Mutating an antibody Fv against a SAUR family protein

The antibody covers a surface of loops, helix segments and part of a strand on its target, a SAUR family protein from Pentapetalae. This surface mixes acidic and polar side chains with lysines and some hydrophobic residues. All structures here are generated by a model, and every effect on binding is a prediction from those interfaces, not a measurement.

Target sequence: MAKKEEAAGGRRRAPKGHFVVYVGNEMKRFVVPISYLHNPMFQQLLNNAADEYGYSNQNGIVLPCDVSTFNSLISFLGNN

Starting antibody: VH: QITLKESGPTLVKPTQTLTLTCTFSGFSLSDIGVGVSWIRQPPGKALEWLASIFGRRRKTYNPSLKSRLTVTKDTSKNQVVLTMTNMDPVDTATYYCARRGPPDKVYWGQGTLVTVSS VL: DIQMTQSPSSLSTSVGDRVTITCRASQDINDNLAWYQQKPGKAPKLLIYDADDLASGVASRFSGSGSGTDFTFTISSLQPEDVATYFCQQSYYDTRTFGQGTKLEIK

Predicted complex (target, then binder):
Amino acid sequence: MAKKEEAAGGRRRAPKGHFVVYVGNEMKRFVVPISYLHNPMFQQLLNNAADEYGYSNQNGIVLPCDVSTFNSLISFLGNN
Amino acid sequence: QITLKESGPTLVKPTQTLTLTCTFSGFSLSDIGVGVSWIRQPPGKALEWLASIFGRRRKTYNPSLKSRLTVTKDTSKNQVVLTMTNMDPVDTATYYCARRGPPDKVYWGQGTLVTVSS
Amino acid sequence: DIQMTQSPSSLSTSVGDRVTITCRASQDINDNLAWYQQKPGKAPKLLIYDADDLASGVASRFSGSGSGTDFTFTISSLQPEDVATYFCQQSYYDTRTFGQGTKLEIK
Repeated sequence: MAKKEEAAGGRRRAPKGHFVVYVGNEMKRFVVPISYLHNPMFQQLLNNAADEYGYSNQNGIVLPCDVSTFNSLISFLGNN
Repeated sequence: QITLKESGPTLVKPTQTLTLTCTFSGFSLSDIGVGVSWIRQPPGKALEWLASIFGRRRKTYNPSLKSRLTVTKDTSKNQVVLTMTNMDPVDTATYYCARRGPPDKVYWGQGTLVTVSS
Repeated sequence: DIQMTQSPSSLSTSVGDRVTITCRASQDINDNLAWYQQKPGKAPKLLIYDADDLASGVASRFSGSGSGTDFTFTISSLQPEDVATYFCQQSYYDTRTFGQGTKLEIK
């Protein structure tokens, strides 16, 4: 099911136990579980983001991949 | 006030290299995460994405045109430059630069018509 | 490559009528679809993003729906200023692809 995940007026709000990332050149907003911070594949994506954008970003986490690549990762993480 | 403006030649001969510059005001290209895209539109036809540059080094290209395209960023001049080699009359189009703002906005330049003819 | 196919290619209807334009993606793109309005001599204007979210400053008569491969753009009551060409565009892949456009006219 490919549904949008937000309803909040502010783009920076996330439900408890979750955080916001932005994906791709379109800066598509995703809300993901905090548990993903411990996954090695997700950590590699964060390391790539740090190499591309630096370690601080006042607008949240920006990931250097397209939405299709991110969805593949999220699907894999949801199955494991 | 964010504005984008395309500049470059309006007439190019077949086989020549086209260089187009997108100049920005109202924001800085040194801002992390700012993505800029080049899109073209032949007269009366569909929009065609050419290339994007995002972050420090991330570049993406239309696969069918990749061997002919280079996009670069010059933060000191607040400019993004597109180079397209081996121009052909079928490349005649209006060329746009565009920047994604917040998810609900896209900023486009006015476009520049490039005619390729002998 | 992903293809975006719009239907119809042109449409002529009356002020006040409901207008419906469809866009089909050759692969599942979830909700990663935008609708643009383009008037002659002008750059495209974003109307709808993420399939059904209204862009900033866009009139409420415009709406979008769909997910996966089949998407619909609707003008609830056509106004004279809505004469334009409308494009869909996918943002699921970095190789951004536009539909061929739908030319909307008033008869």

Residues are numbered sequentially along each chain, not by an antibody scheme, and those marked heavy or light belong to the binder. Each candidate is made from the reference, the best design so far, and compared with it. The starting antibody is the first reference.

What does light D31L, in CDR-L1, do to binding?

Prediction: The mutation is predicted to be very harmful and is dropped. Light Asp31 forms a salt bridge with target Lys28, whereas leucine offers neither a charge nor a side-chain hydrogen bond. The candidate has no reliable modelled pose, so the need for a polar partner beside this lysine is only an inference.

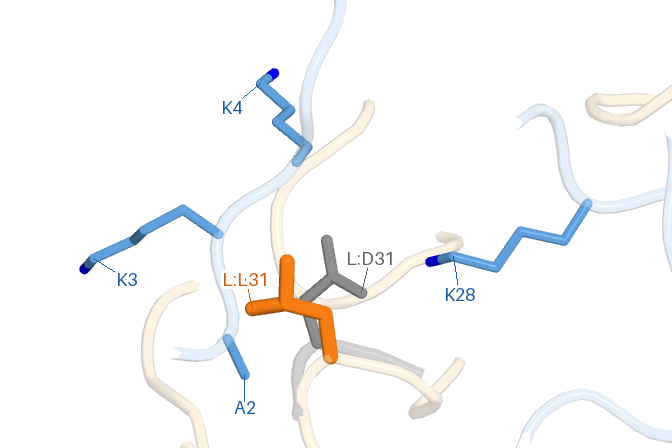
Light D31L is laid onto the reference pose near target Lys4 and Lys28, with the old side chain gray, the new one orange and target residues blue. These views use one predicted model apiece and draw its polar contacts as dashes; the discussion ignores those that don't recur across predictions.

How does light R96I, in CDR-L3, compare with the reference?

Prediction: It is predicted to be harmless but no better, so the reference stays. Light Arg96 gives up a salt bridge with target Glu26, and the isoleucine rests against target Asn25 instead. Elsewhere, contacts with target Tyr53 shift, and light Asp31 gains a salt bridge with target Lys4. The gains may offset the losses.

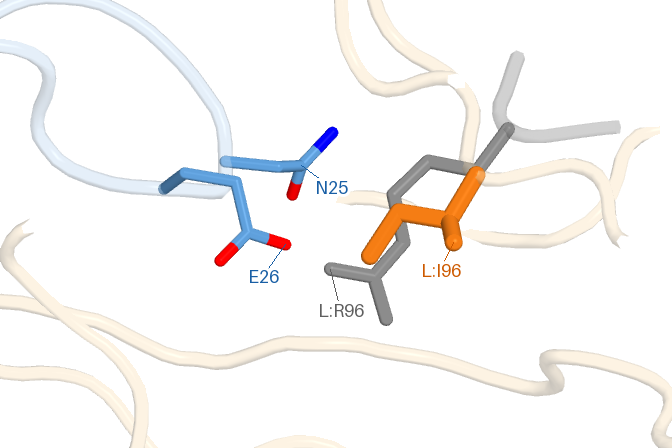
Light R96I is shown with target Asn25 and Glu26.

What follows from heavy R100T, in CDR-H3?

Prediction: This candidate is predicted to be neutral and is not kept. Heavy Arg100 lies against target Glu26 and pairs with its charge, while the shorter threonine only grazes target Asn25. The loop may compensate: heavy Gly101 gains a backbone hydrogen bond with target Asn25, and heavy Pro102 and Pro103 settle against target Met27 and Glu26, respectively.

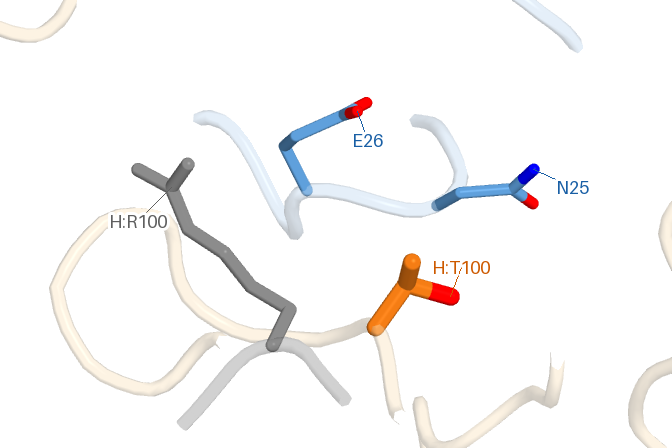
Heavy R100T appears beside target Asn25 and Glu26.

What is the effect of light N30D, in CDR-L1?

Prediction: The swap is predicted to be harmless, with no gain to carry forward. Light Asn30 hardly reaches target Asn71, whereas the similarly sized aspartate accepts a hydrogen bond from it. That bond may do little more than replace bonds to water.

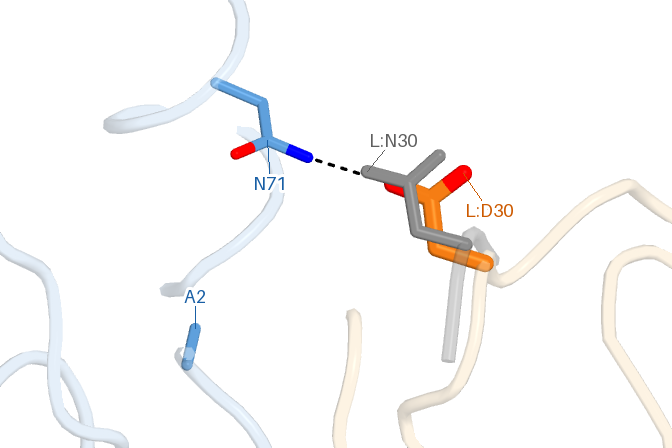
Light N30D is drawn with target Ala2 and Asn71.

How does a candidate with light Y92T, in CDR-L3, fare?

Prediction: It is predicted to be severely harmful, and tyrosine stays. Light Tyr92 hydrogen bonds backbone to backbone with target Val67 and Ser68, lies against both, and also touches and hydrogen bonds to target Asn71. The threonine candidate cannot be placed with confidence. Plausibly, a small branched side chain cannot replace the ring's broad contact with this helix.

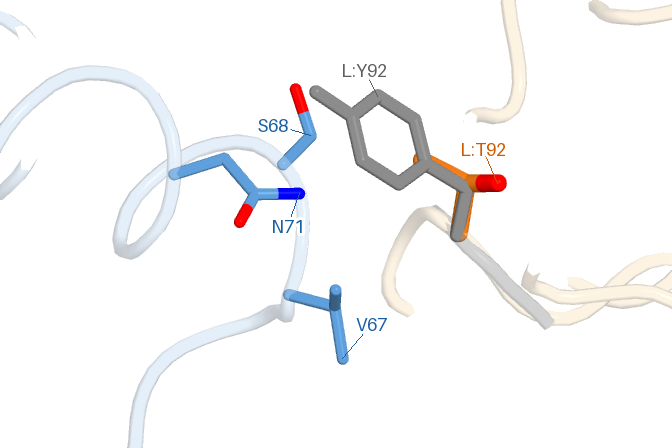
Light Y92T is shown with target Val67, Ser68 and Asn71.

What happens with heavy G33K, in CDR-H1?

Prediction: This mutation is predicted to be helpful, and the candidate becomes the reference. Heavy Gly33 only brushes target Met27 and Tyr53. Lysine lies along target Tyr53 and Val62 and hydrogen bonds to the backbone of target Ser56 and Gly60. Its hydrocarbon stem seems to suit the hydrophobic side chains, and its amino tip the loop's carbonyls. Nearby, heavy Val34 gains contact with target Met27, while heavy Ile32 leaves target Tyr53.

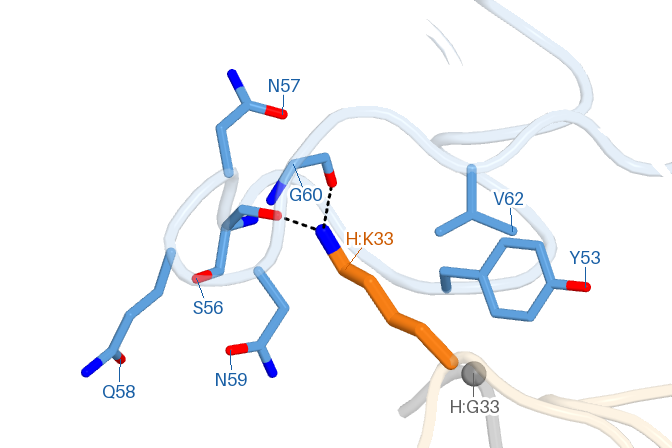
Heavy G33K appears among target residues including Tyr53, Ser56, Gly60 and Val62.

What does heavy G55A, in CDR-H2, change?

Prediction: The added methyl group is predicted to be very harmful, so glycine is retained. Heavy Gly55 uses its backbone to hydrogen bond with target Glu52, and no dependable pose emerges with alanine. The loop may need a backbone shape or a close approach that glycine allows and alanine hinders.

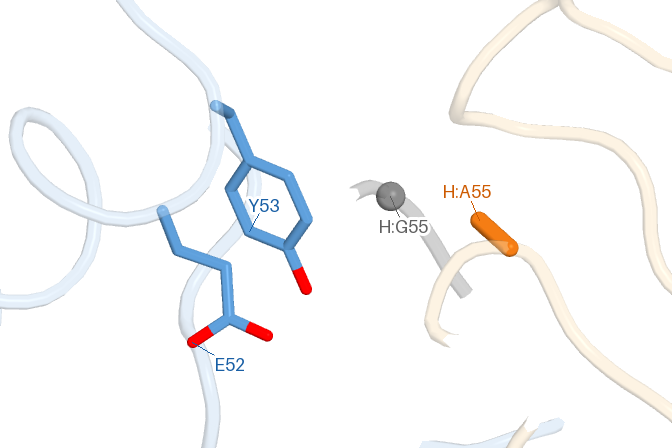
Heavy G55A is drawn with target Glu52 and Tyr53.

How does heavy R56G, in the same loop, affect binding?

Prediction: It is predicted to be strongly harmful and is discarded. Heavy Arg56 hydrogen bonds to the backbone of target Asp51, rests on target Glu52 and bonds to that glutamate through its own backbone. The candidate's pose is uncertain, but removing the side chain probably costs packing and may loosen the loop.

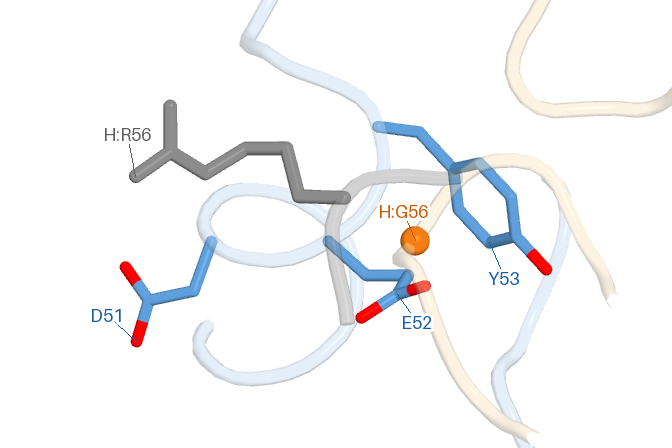
Heavy R56G is laid onto the reference pose beside target Asp51, Glu52 and Tyr53.

What comes of heavy D104I, in CDR-H3?

Prediction: The reference stands, as the mutation is predicted to be harmful. Heavy Asp104 has no lasting contact with the target, and isoleucine reaches target Tyr22. Other contacts also appear, but heavy Lys33 loses its packing against target Tyr53, heavy Val34 against target Met27, and heavy Arg58 against target Cys65. The rearrangement may cost more than the new hydrophobic contact returns.

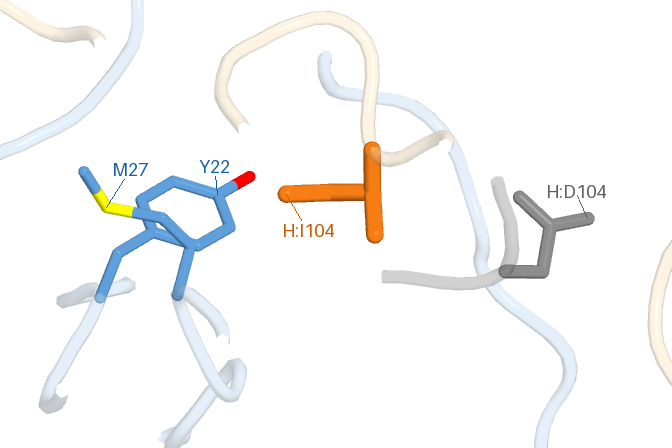
Heavy D104I is shown near target Tyr22 and Met27, with the old binder laid onto the new pose.

Where does heavy R57N, in CDR-H2, leave the design?

Prediction: Asparagine is predicted to be harmful here and is not adopted. Both residues hydrogen bond to target Glu52 through their backbone, and light Asp50 and Asp53 even gain contacts with target Lys4. The contacts do not explain the result, though losing positive charge near an acidic stretch could contribute.

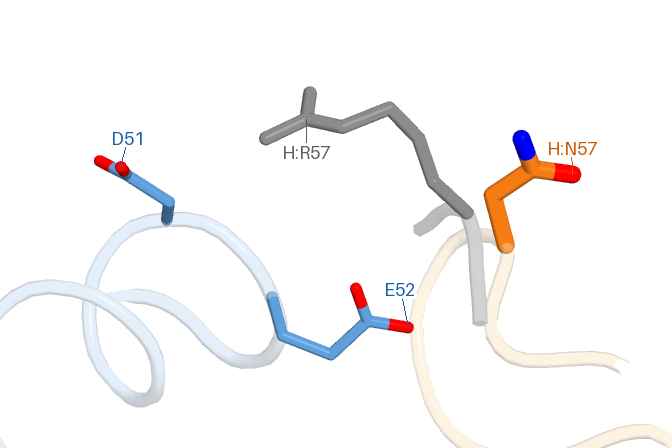
Heavy R57N appears with target Asp51 and Glu52.

What is the outcome of light Y92V, in CDR-L3?

Prediction: The mutation is predicted to be harmful, leaving the reference unchanged. Valine keeps the tyrosine's backbone hydrogen bonds with target Val67 and Ser68 and still leans on Ser68, but it loses the packing against Val67 and the contacts with target Asn71. The backbone bond of light Asp94 also moves from target Asp66 to Asn25. As with threonine, a short branched side chain seems to cover too little of the helix.

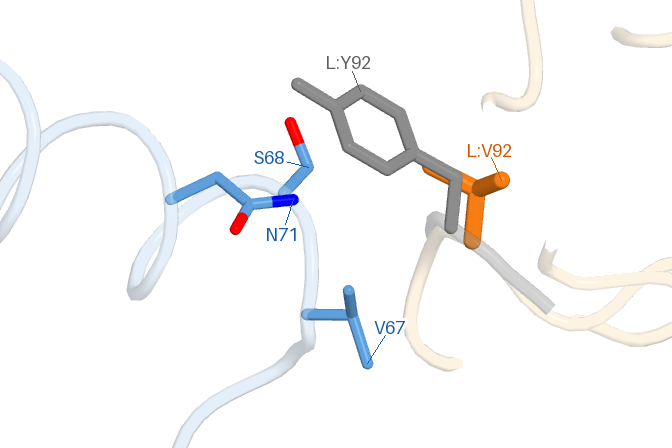
Light Y92V is drawn with target Val67, Ser68 and Asn71.

How does light Y93T, one position along, fare?

Prediction: Threonine is predicted to be helpful here, and it joins heavy G33K in the new reference. Light Tyr93 rests on target Ser68, whereas threonine only skims target Asp66 and Ser68. The new contacts lie elsewhere: heavy Ser37 hydrogen bonds to target Asn25, light Asn30 does so to target Asn71, and light Asp50 presses against target Lys28. The smaller residue may let the whole antibody seat better.

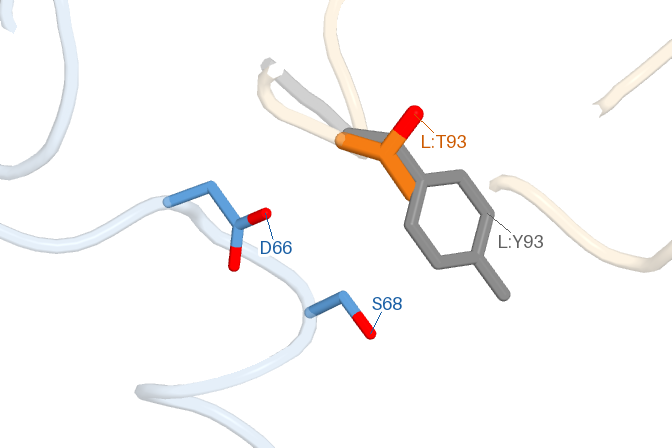
Light Y93T is shown beside target Asp66 and Ser68.

What does light R96H, in CDR-L3, do?

Prediction: It is predicted to be harmful, and arginine remains. The salt bridge with target Glu26 gives way to faint contact with target Asn25 and Glu26. Backbone hydrogen bonds from heavy Lys33 to target Tyr53 and from heavy Gly55 to target Glu52 also disappear. Since isoleucine is tolerated in an earlier reference, lost charge alone is an unlikely explanation; histidine may fail to supply packing in exchange.

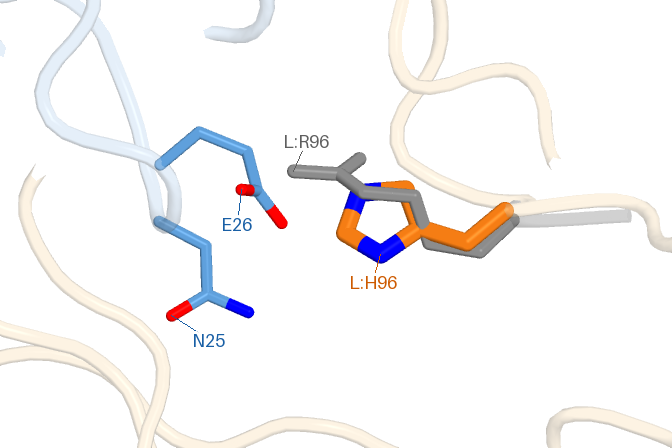
Light R96H appears with target Asn25 and Glu26.

What effect does light Y49F, in the framework, have?

Prediction: Removing the hydroxyl group is predicted to be harmless, without displacing the reference. Neither ring makes a persistent contact with the target. Light Asn32 takes over from light Asp50 in packing against target Lys28, apparently an even trade.

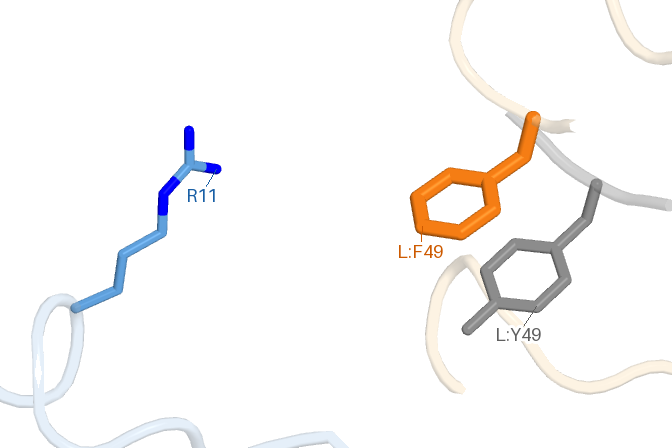
Light Y49F is drawn with target Arg11.

How does light N30Y, in CDR-L1, compare?

Prediction: The candidate is predicted to be neutral and is set aside. In this reference, light Asn30 hydrogen bonds to target Asn71, which tyrosine scarcely meets. The bond from heavy Ser37 to target Asn25 and the packing of light Asp50 against target Lys28 also go. Together with light N30D, this suggests a tolerant position, and it cautions against crediting those contacts for the benefit of light Y93T.

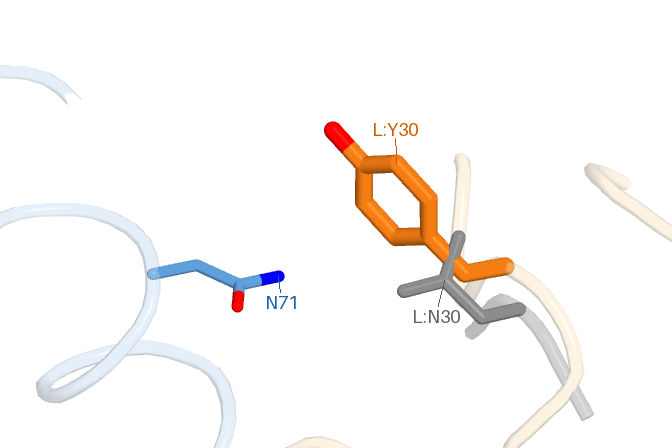
Light N30Y is shown next to target Asn71.

What results from heavy G35S, in CDR-H1?

Prediction: Glycine stays, because serine is predicted to be harmful. Heavy Gly35 makes a backbone hydrogen bond to target Asn25, while serine simply sits against that residue. Heavy Ser37 loses its bond to target Asn25, heavy Lys33 its backbone bond to target Tyr53, and heavy Val34 its contact with target Met27. Despite new packing by heavy Ile32 and Phe54, even a small side chain seems to push this segment out of place.

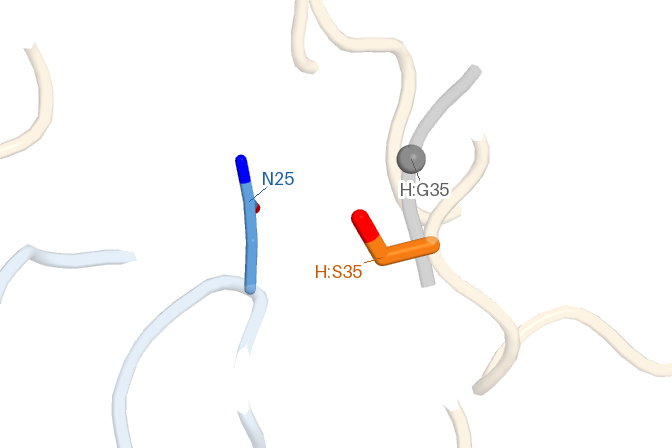
Heavy G35S appears beside target Asn25.

What happens with light D31T, in CDR-L1?

Prediction: It is predicted to be harmless, and the reference holds. The salt bridge from light Asp31 to target Lys28 becomes a hydrogen bond. Among other shifts, light Asp50 gains a salt bridge with target Lys4, and light Asn30 loses its bond to target Asn71. Set beside the leucine result, this suggests that the position needs a polar partner for the lysine more than a full charge.

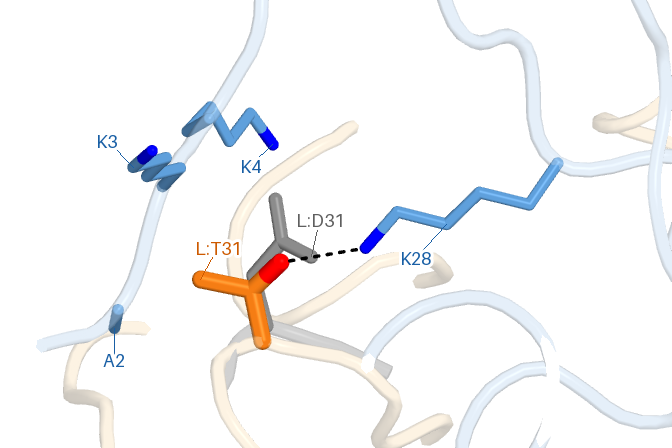
Light D31T is drawn with target residues including Lys4 and Lys28.

The best design overall carries heavy G33K and light Y93T. It is predicted to bind far better than the starting antibody, and its interface is modelled with confidence.

Final antibody: VH: QITLKESGPTLVKPTQTLTLTCTFSGFSLSDIKVGVSWIRQPPGKALEWLASIFGRRRKTYNPSLKSRLTVTKDTSKNQVVLTMTNMDPVDTATYYCARRGPPDKVYWGQGTLVTVSS VL: DIQMTQSPSSLSTSVGDRVTITCRASQDINDNLAWYQQKPGKAPKLLIYDADDLASGVASRFSGSGSGTDFTFTISSLQPEDVATYFCQQSYTDTRTFGQGTKLEIK

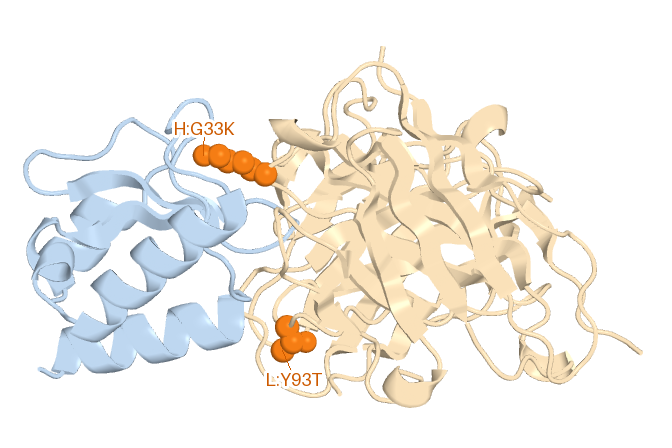
The whole final complex is shown with the target pale blue, the binder pale orange and the side chains that differ from the start as orange spheres.

For this target, the predictions favor a long side chain with a hydrogen-donating tip, such as lysine, at heavy position 33, where it can cross target Tyr53 and Val62 to reach the loop backbone. They favor keeping heavy Gly55, Arg56 and Arg57, whose backbone holds target Glu52, and heavy Gly35 beside target Asn25. On the light chain, they favor a large aromatic residue, tyrosine, at position 92 against target Val67 and Ser68, the smaller threonine at 93, and an acidic or hydrogen-bonding residue at 31 facing target Lys28.

Light positions 30 and 49 appear tolerant. Either arginine facing target Glu26 can be replaced singly, as in heavy R100T or light R96I, where other contacts form, although histidine at light 96 is disfavored. The predictions argue against adding side chains at heavy 35 and 55, removing the arginines at heavy 56 and 57, shrinking light 92, and putting hydrophobic residues in place of light Asp31 or heavy Asp104.